# Comparing minibinder variants against ATP synthase subunit delta

The target was ATP synthase subunit delta from Lacticaseibacillus, a protein that helps link the enzyme's catalytic head to its peripheral stalk. The modeled site was a mostly helical surface with a mix of nonpolar and charged side chains.

Target sequence: MALTNAIVAPRYGAALFELTAADGTTQEVQTELHALDQVFNENPGLMDALIGPELKLNVKQDIVGELTTGALPVVARLVQMAFNYGRIAALPAIVADFDERISADAGQITGTATTAVPLSAAQTERLAAAVAHRLGVAHAELNNVVDANVIGGVRVQAANYVIDGTVQHRIDQIRATLLTH

Starting binder, 74 residues: MTVDDIFQEFIDEYRALNDEDRFKFLVLVQSLKTAKSEERMELAYREVQQSDSKALRELGRAFYKRVIAMVRAQ

Here is the predicted structure of the unmutated complex.
């Protein structure tokens, strides 16, 4: 019975988070995993080559070795383990799950609210509360930065290491909501 | 009683594992926490039993038996 990415990702992500939290290496590992994601994004045929039948096993193993050259040992072990069990395709989902666990463990988001005019302290607090609520975290702390080149509205950027496309996308949606109220 | 409670019973044996076996054991722990049937739990257990590491296979067996006993008692 084959396991789906949806089943594999939380198992591997949770194990990875527990292991790296115990070692104090969570952020370093996150950085390396994001770099690995970028390699796959920049080389769209790479995942297909590792999964498909065209390459001999020893060639695939050499590719995995190159992907993990100089990596932190736990990153190298994760990639090798996923490859050995035929789950390399789940690797992006594993990284996403790991990111979510880091964000949830922090319980706090920090960021920058860029606007054409200064926000009052009360406006900044209301924006931070809306951001925290939308993203499902306990607290958000926003520093207001004024940029006269911003034409209408507010841009919010999260400055922590949990910034990815999913986090940034949710912040953009909150910005649109705040402009109508 | 939870799978995490049982894991704590094995914490010293877990810490004695090398880094590779620790990761594999934690995957087993997480798999048993999320499995919706004994069949899925057994699949995760069989993955651990494929390891070349005697220490990992023995710890995985002891842990799995303990968890299965808990599940069947409920």
């Amino acid at each position: 019975m084959a396991l789906t990415n949806a089943i594999v990702a939380p198992r591997y992500g949770a194990a990875l988070f527990e292991l790296t939290a115990a070692d104090g290496t969570t952020q370093e590992v996150q950085t390396e995993l994001h770099a690995l994601d970028q390699v796959f994004n920049e080389n769209p045929g790479l995942m297909d080559a590792l999964i498909g039948p065209e390459l001999k096993l020893n060639v695939k193993q050499d590719i995995v070795g190159e992907l993990t050259t100089g990596a932190l040992p736990v990153v190298a072990r994760l990639v090798q383990m996923a490859f050995n069990y035929g789950r390399i395709a789940a690797l992006p989902a594993i990284v996403a799950d790991f990111d979510e666990r880091i964000s949830a463990d922090a319980g706090q988001i920090t960021g920058t609210a860029t606007t054409a005019v200064p926000l009052s302290a009360a406006q900044t607090e209301r924006l931070a509360a809306a951001v925290a609520h939308r993203l499902g975290v306990a607290h958000a702390e926003l520093n207001n930065v004024v940029d006269a080149n911003v034409i209408g509205g507010v841009r919010v950027q999260a400055a922590n290491y949990v910034i990815d496309g999913t986090v940034q996308h949710r912040i953009d949606q909150i910005r649109a909501t705040l402009l109508t109220h | 009683m939870t799978v995490d409670d049982i894991f704590q019973e094995f914490i010293d044996e877990y810490r004695a594992l090398n880094d590779e076996d620790r990761f594999k054991f934690l995957v087993l722990v997480q798999s048993l926490k999320t499995a919706k049937s004994e069949e899925r739990m057994e699949l995760a257990y069989r993955e651990v039993q494929q390891s070349d590491s005697k220490a990992l296979r023995e710890l995985g067996r002891a842990f799995y038996k303990r968890v299965i006993a808990m599940v069947r008692a409920q």

All structures and binding effects described here were computed rather than measured. Each variant was built from and compared with the reference, meaning the best design up to that point.

## 1. L26V and Q50M

The binder's L26, on helix 2, became a smaller valine, and its Q50, on helix 3, became methionine. The starting design had no reliable placement on the target, so none of its contacts could be assigned. The pair appeared detrimental to predicted binding. This variant could not be placed reliably either, leaving no structural explanation.

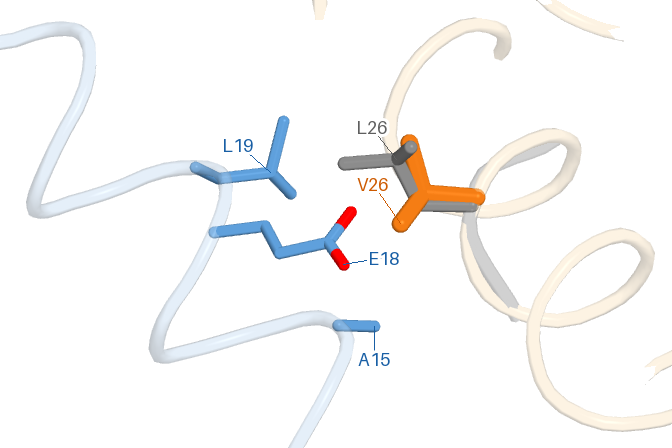
L26V near target A15, E18 and L19, with the old side chain gray, the new one orange and target residues blue. Throughout, dashed lines are the polar contacts of just the one model drawn; the text follows the consensus of the predictions, so the two can differ.

## 2. L26Y and L43I

Here binder L26 became tyrosine and L43, on helix 3, became isoleucine. With both in place, the binder was predicted to underperform the reference. Its position remained uncertain, and the effects of the two mutations could not be separated.

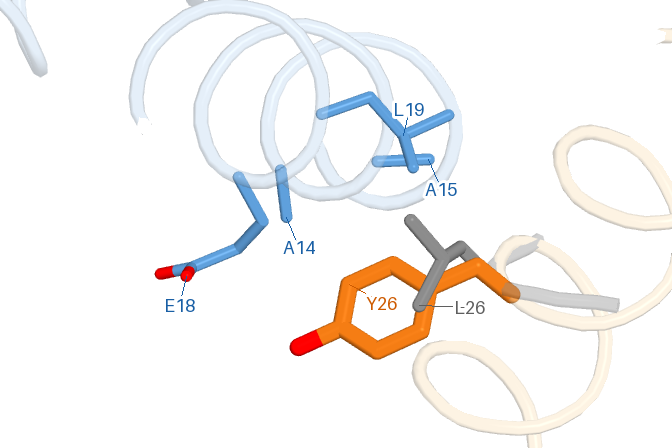
L26Y with target A14, A15, E18 and L19.

## 3. F23W and V27F

Two helix 2 residues of the binder grew larger, F23 to tryptophan and V27 to phenylalanine. The computed outcome was a less stable complex. Again, no trustworthy binding geometry emerged to say why.

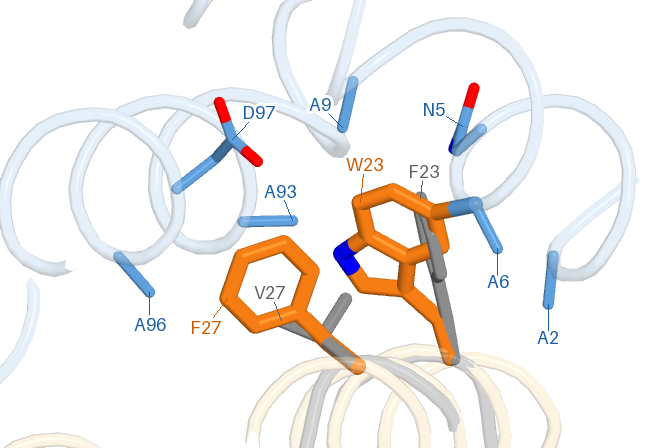
F23W and V27F near target N5, A6, A9, A93 and D97, with the old binder laid onto the new pose.

## 4. Q30E

Q30E replaced a neutral amide on binder helix 2 with an acid of similar size. The binder carrying it roughly matched the reference in predicted binding, so the starting design stayed. The model did now give interpretable contacts: E30 lay against target R11 and A14, close to the negatively charged E18. Repulsion from E18 may have offset any attraction to the arginine.

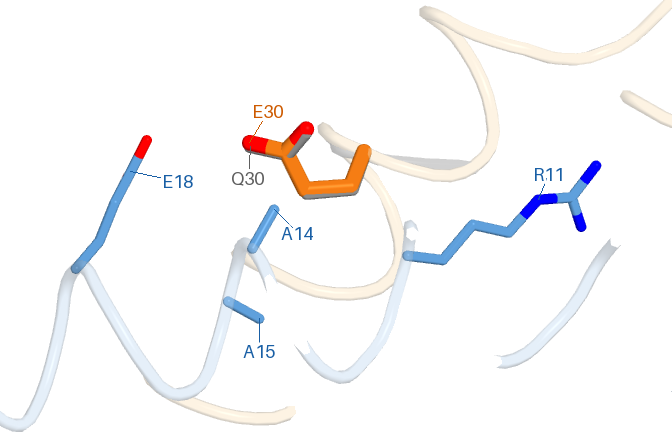
Q30E with target R11, A14, A15 and E18, with the old binder superimposed on the new pose.

## 5. R40E

R40E reversed a charge on binder helix 3, where the original arginine had no assignable partner. Taken on its own, it appeared to favor predicted binding strongly, and this variant became the reference. E40 formed a salt bridge with target R11. A plausible reading is that the mutation turned repulsion between arginines into attraction, helping the binder settle into a defined orientation.

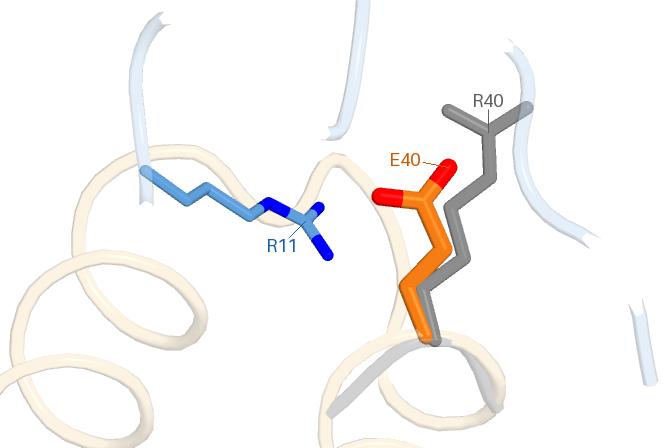
R40E and target R11, with the old binder laid onto the new pose.

## 6. T2S and Q8E

Binder T2, in the N-terminal loop, became serine, and Q8, on helix 1, became glutamate. Neither had made a consistent target contact. When the pair was modeled, the complex was essentially unaffected, and the reference stayed. The new residues did not engage the target either, which probably explains why this added acid made little difference.

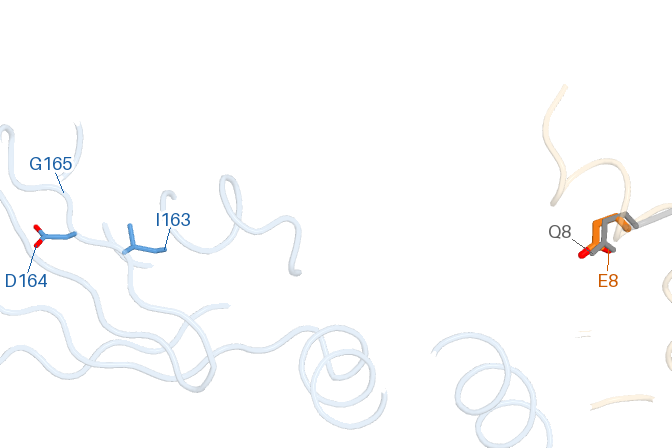
Q8E with target I163, D164 and G165.

## 7. T2S

T2S was also tried alone, removing a methyl group from a binder residue with no lasting target contact. It appeared inconsequential for predicted binding and was not kept. Serine likewise found no partner.

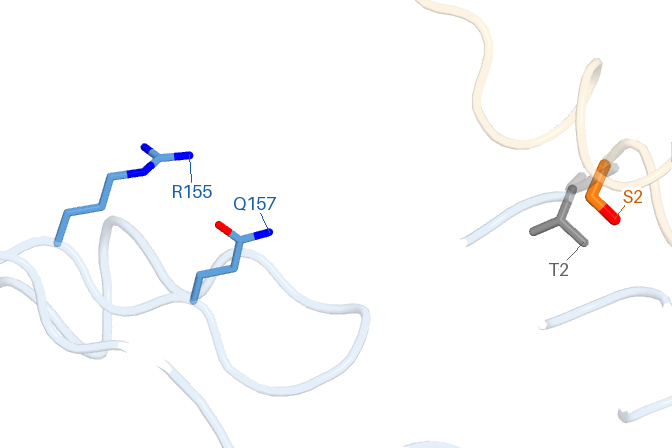
T2S with target R155 and Q157.

## 8. F23Y

F23Y added a hydroxyl to a binder ring nestled among target A15, L16, L19, R77, L78 and M81. With it in place, the binder underperformed the reference in the prediction. Y23 kept most of the packing, lost R77 and hydrogen bonded to the backbone of target Y12. Burying a polar group in this largely hydrophobic pocket probably cost more than the hydrogen bond returned.

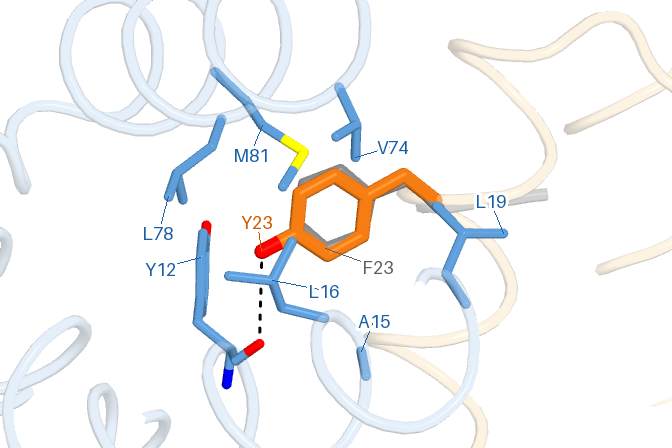
F23Y among target Y12, A15, L16, L19, V74, L78 and M81.

## 9. D19V and K24E

On binder helix 2, D19 became valine and K24 became glutamate. D19 had formed a salt bridge with target R77, while K24 had rested against target M81. The predicted outcome was a much more stable complex, and both mutations joined R40E in the reference.

V19 packed against target L19 and P73, and E24 took up a salt bridge with R77 while still touching M81. Nearby, binder D21 also paired with R77, binder E20 reached P73 and binder R22 reached L19, although binder F23 lost contact with L19 and R77. The pair seems to have put a nonpolar group on a nonpolar patch while improving the charge match around R77. Neither mutation was tested alone, so the credit cannot be divided.

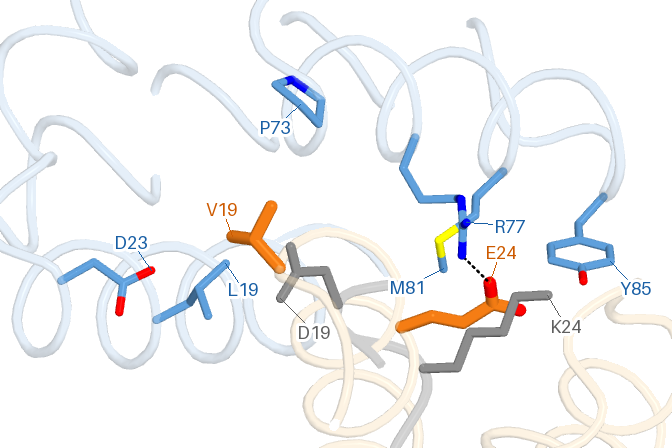
D19V and K24E with target L19, D23, P73, R77, M81 and Y85.

## 10. L56F

Binder L56, on helix 4, had only grazed target R77 before becoming phenylalanine. This variant was computed to bind about as well as the reference and was not adopted. F56 had no persistent target contact. Binder Q30 lost target A15 and binder L43 lost target L3, apparently at little cost.

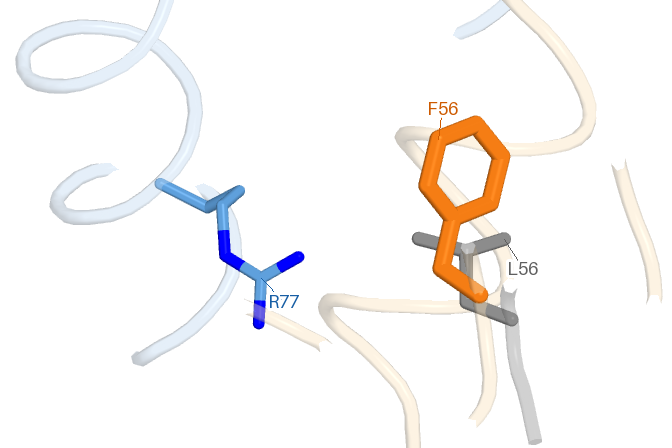
L56F with target R77.

## 11. A35G

A35G removed the methyl group of a binder loop residue that brushed target R11. By itself, it appeared neutral for predicted binding, and the reference was unchanged. G35 remained at the fringe of the interface, which may explain the tolerance. A new backbone hydrogen bond between binder E20 and target R77 brought no evident gain.

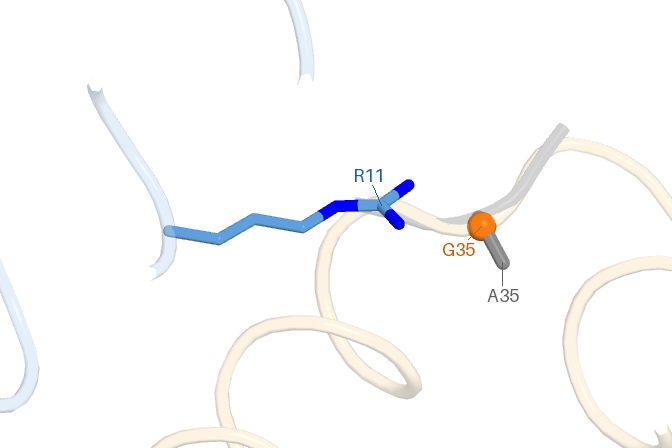
A35G with target R11.

## 12. E20Y and L26Y

Tyrosines replaced binder E20, which lay against target P73 and R77, and binder L26, which touched target A15, E18 and L19. When these were modeled, the complex was greatly destabilized.

Y20 kept the same partners, but Y26 lost L19. Binder R22 lost both L19 and its salt bridge with target D23, and binder Q30 lost A15, while binder F23 regained L19 and R77. The bulky rings may have shifted helix 2, and removing an acid beside R77 may have added to the cost.

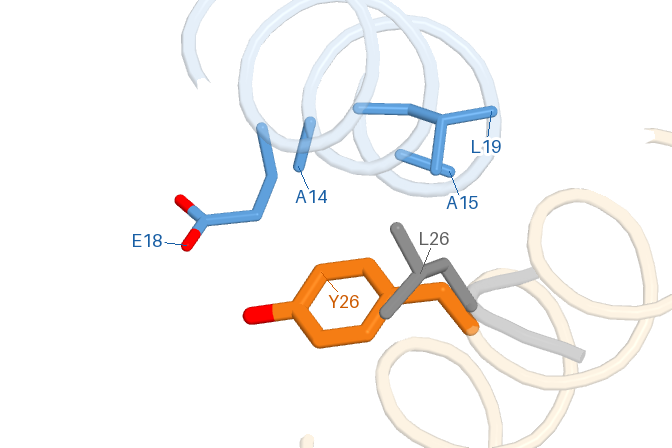
L26Y with target A14, A15, E18 and L19.

## 13. T34H

Binder T34, at the end of helix 2, had hydrogen bonded to target R11 and now became histidine. The mutation appeared to matter little for predicted binding and was not carried forward. H34 held R11 through a backbone hydrogen bond, while binder S31 lost its contact with that arginine. The backbone interaction may have made threonine dispensable.

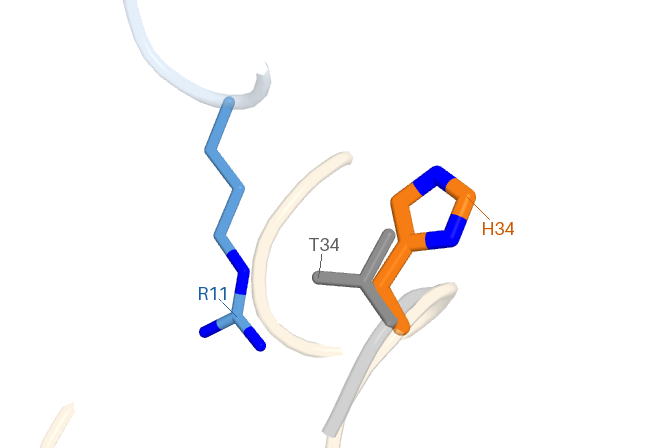
T34H with target R11.

## 14. F23D and Q30W

Binder F23, surrounded by target A15, L16, V74, L78 and M81, became aspartate. Binder Q30, lying along target R11, A14 and A15, became tryptophan. With both in place, predicted binding fell far below the reference, and the binder could no longer be placed with confidence. Putting a short, charged side chain into a hydrophobic pocket is the likeliest cause, though the tryptophan could also have contributed.

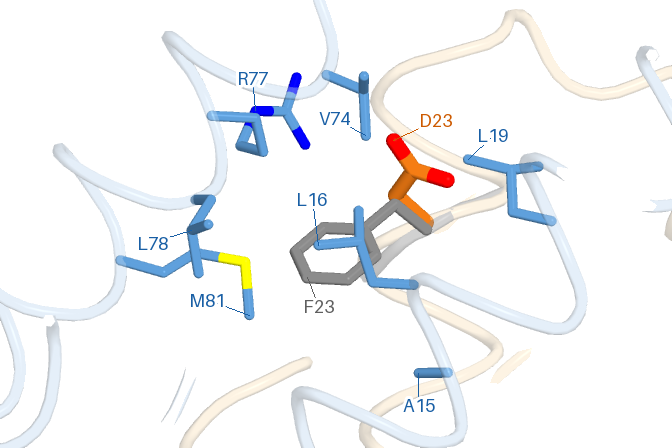
F23D among target A15, L16, V74, L78 and M81, with the variant laid onto the earlier design's pose.

## 15. V27E and Q50H

Binder V27, packed against target Y12 and M81, became glutamate, and binder Q50, in marginal contact with target Y85, became histidine. The modeled outcome was a destabilized complex. Both positions kept their neighbors, while binder L43 lost target L3. The contacts explain little here, but stripping water from a carboxylate beside Y12 and M81 could have been costly.

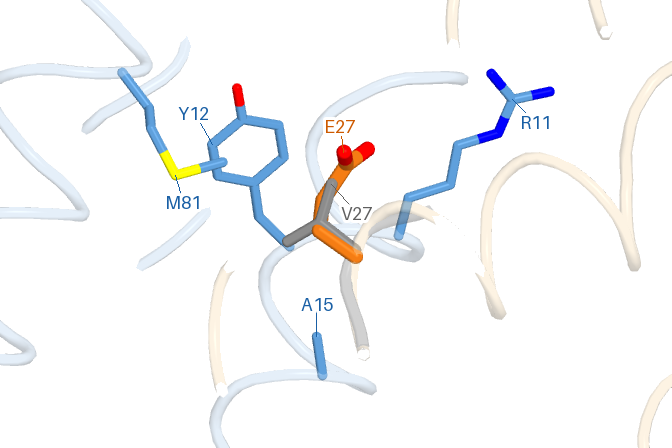
V27E with target R11, Y12, A15 and M81.

## 16. L26Y and T34W

Tyrosine again replaced binder L26, which sat against target A15, E18 and L19, while tryptophan replaced binder T34, a hydrogen bond partner of target R11. The resulting binder was predicted to underperform the reference.

Y26 kept its neighbors this time, and W34 made a backbone hydrogen bond to R11. Binder S31 lost R11, and binder E20 gained a backbone hydrogen bond to target R77. Similar shifts had accompanied neutral variants, so they do not explain the result. Every variant that replaced L26 fared worse, suggesting that leucine fitted best, but each also carried another mutation.

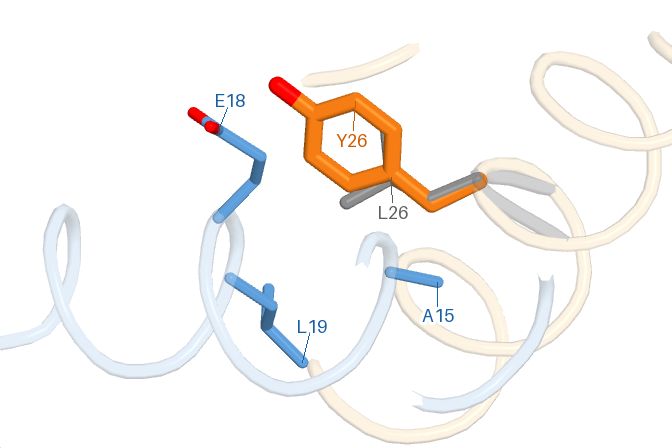
L26Y with target A15, E18 and L19.

## The best design and what this target wants

The best design carried D19V, K24E and R40E, and its predicted binding was far better than that of the starting design.

Final sequence: MTVDDIFQEFIDEYRALNVEDRFEFLVLVQSLKTAKSEEEMELAYREVQQSDSKALRELGRAFYKRVIAMVRAQ

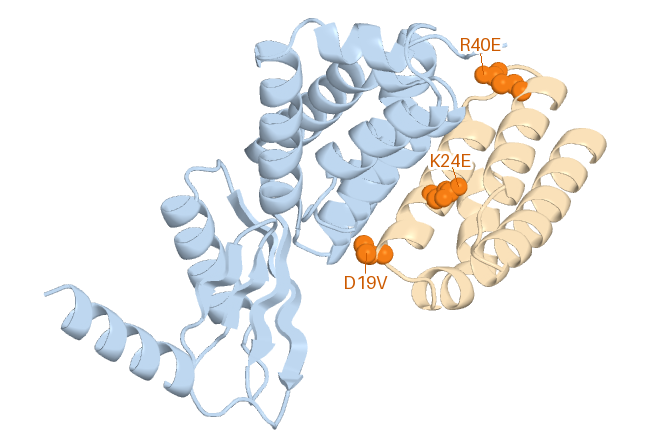
The final complex, with the target pale blue, the binder pale orange and the D19V, K24E and R40E side chains as orange spheres.

The predictions favored a nonpolar face on binder helix 2. F23 filled the pocket formed by target A15, L16, V74, L78 and M81, flanked by the aliphatic V19, L26 and V27. Around that core they favored complementary charges: binder E40 at target R11, binder D21 and E24 at target R77, binder E47 at target R87, and binder R22 at target D23. Of these, only the benefit of E40 was isolated.

The predictions argued against polar or charged groups at binder position 23. On the weaker evidence of paired mutations, they also disfavored tyrosine or valine at 26 and an acid at 27. The substitutions T2S, Q8E, T34H, A35G and L56F were tolerated but offered no predicted gain.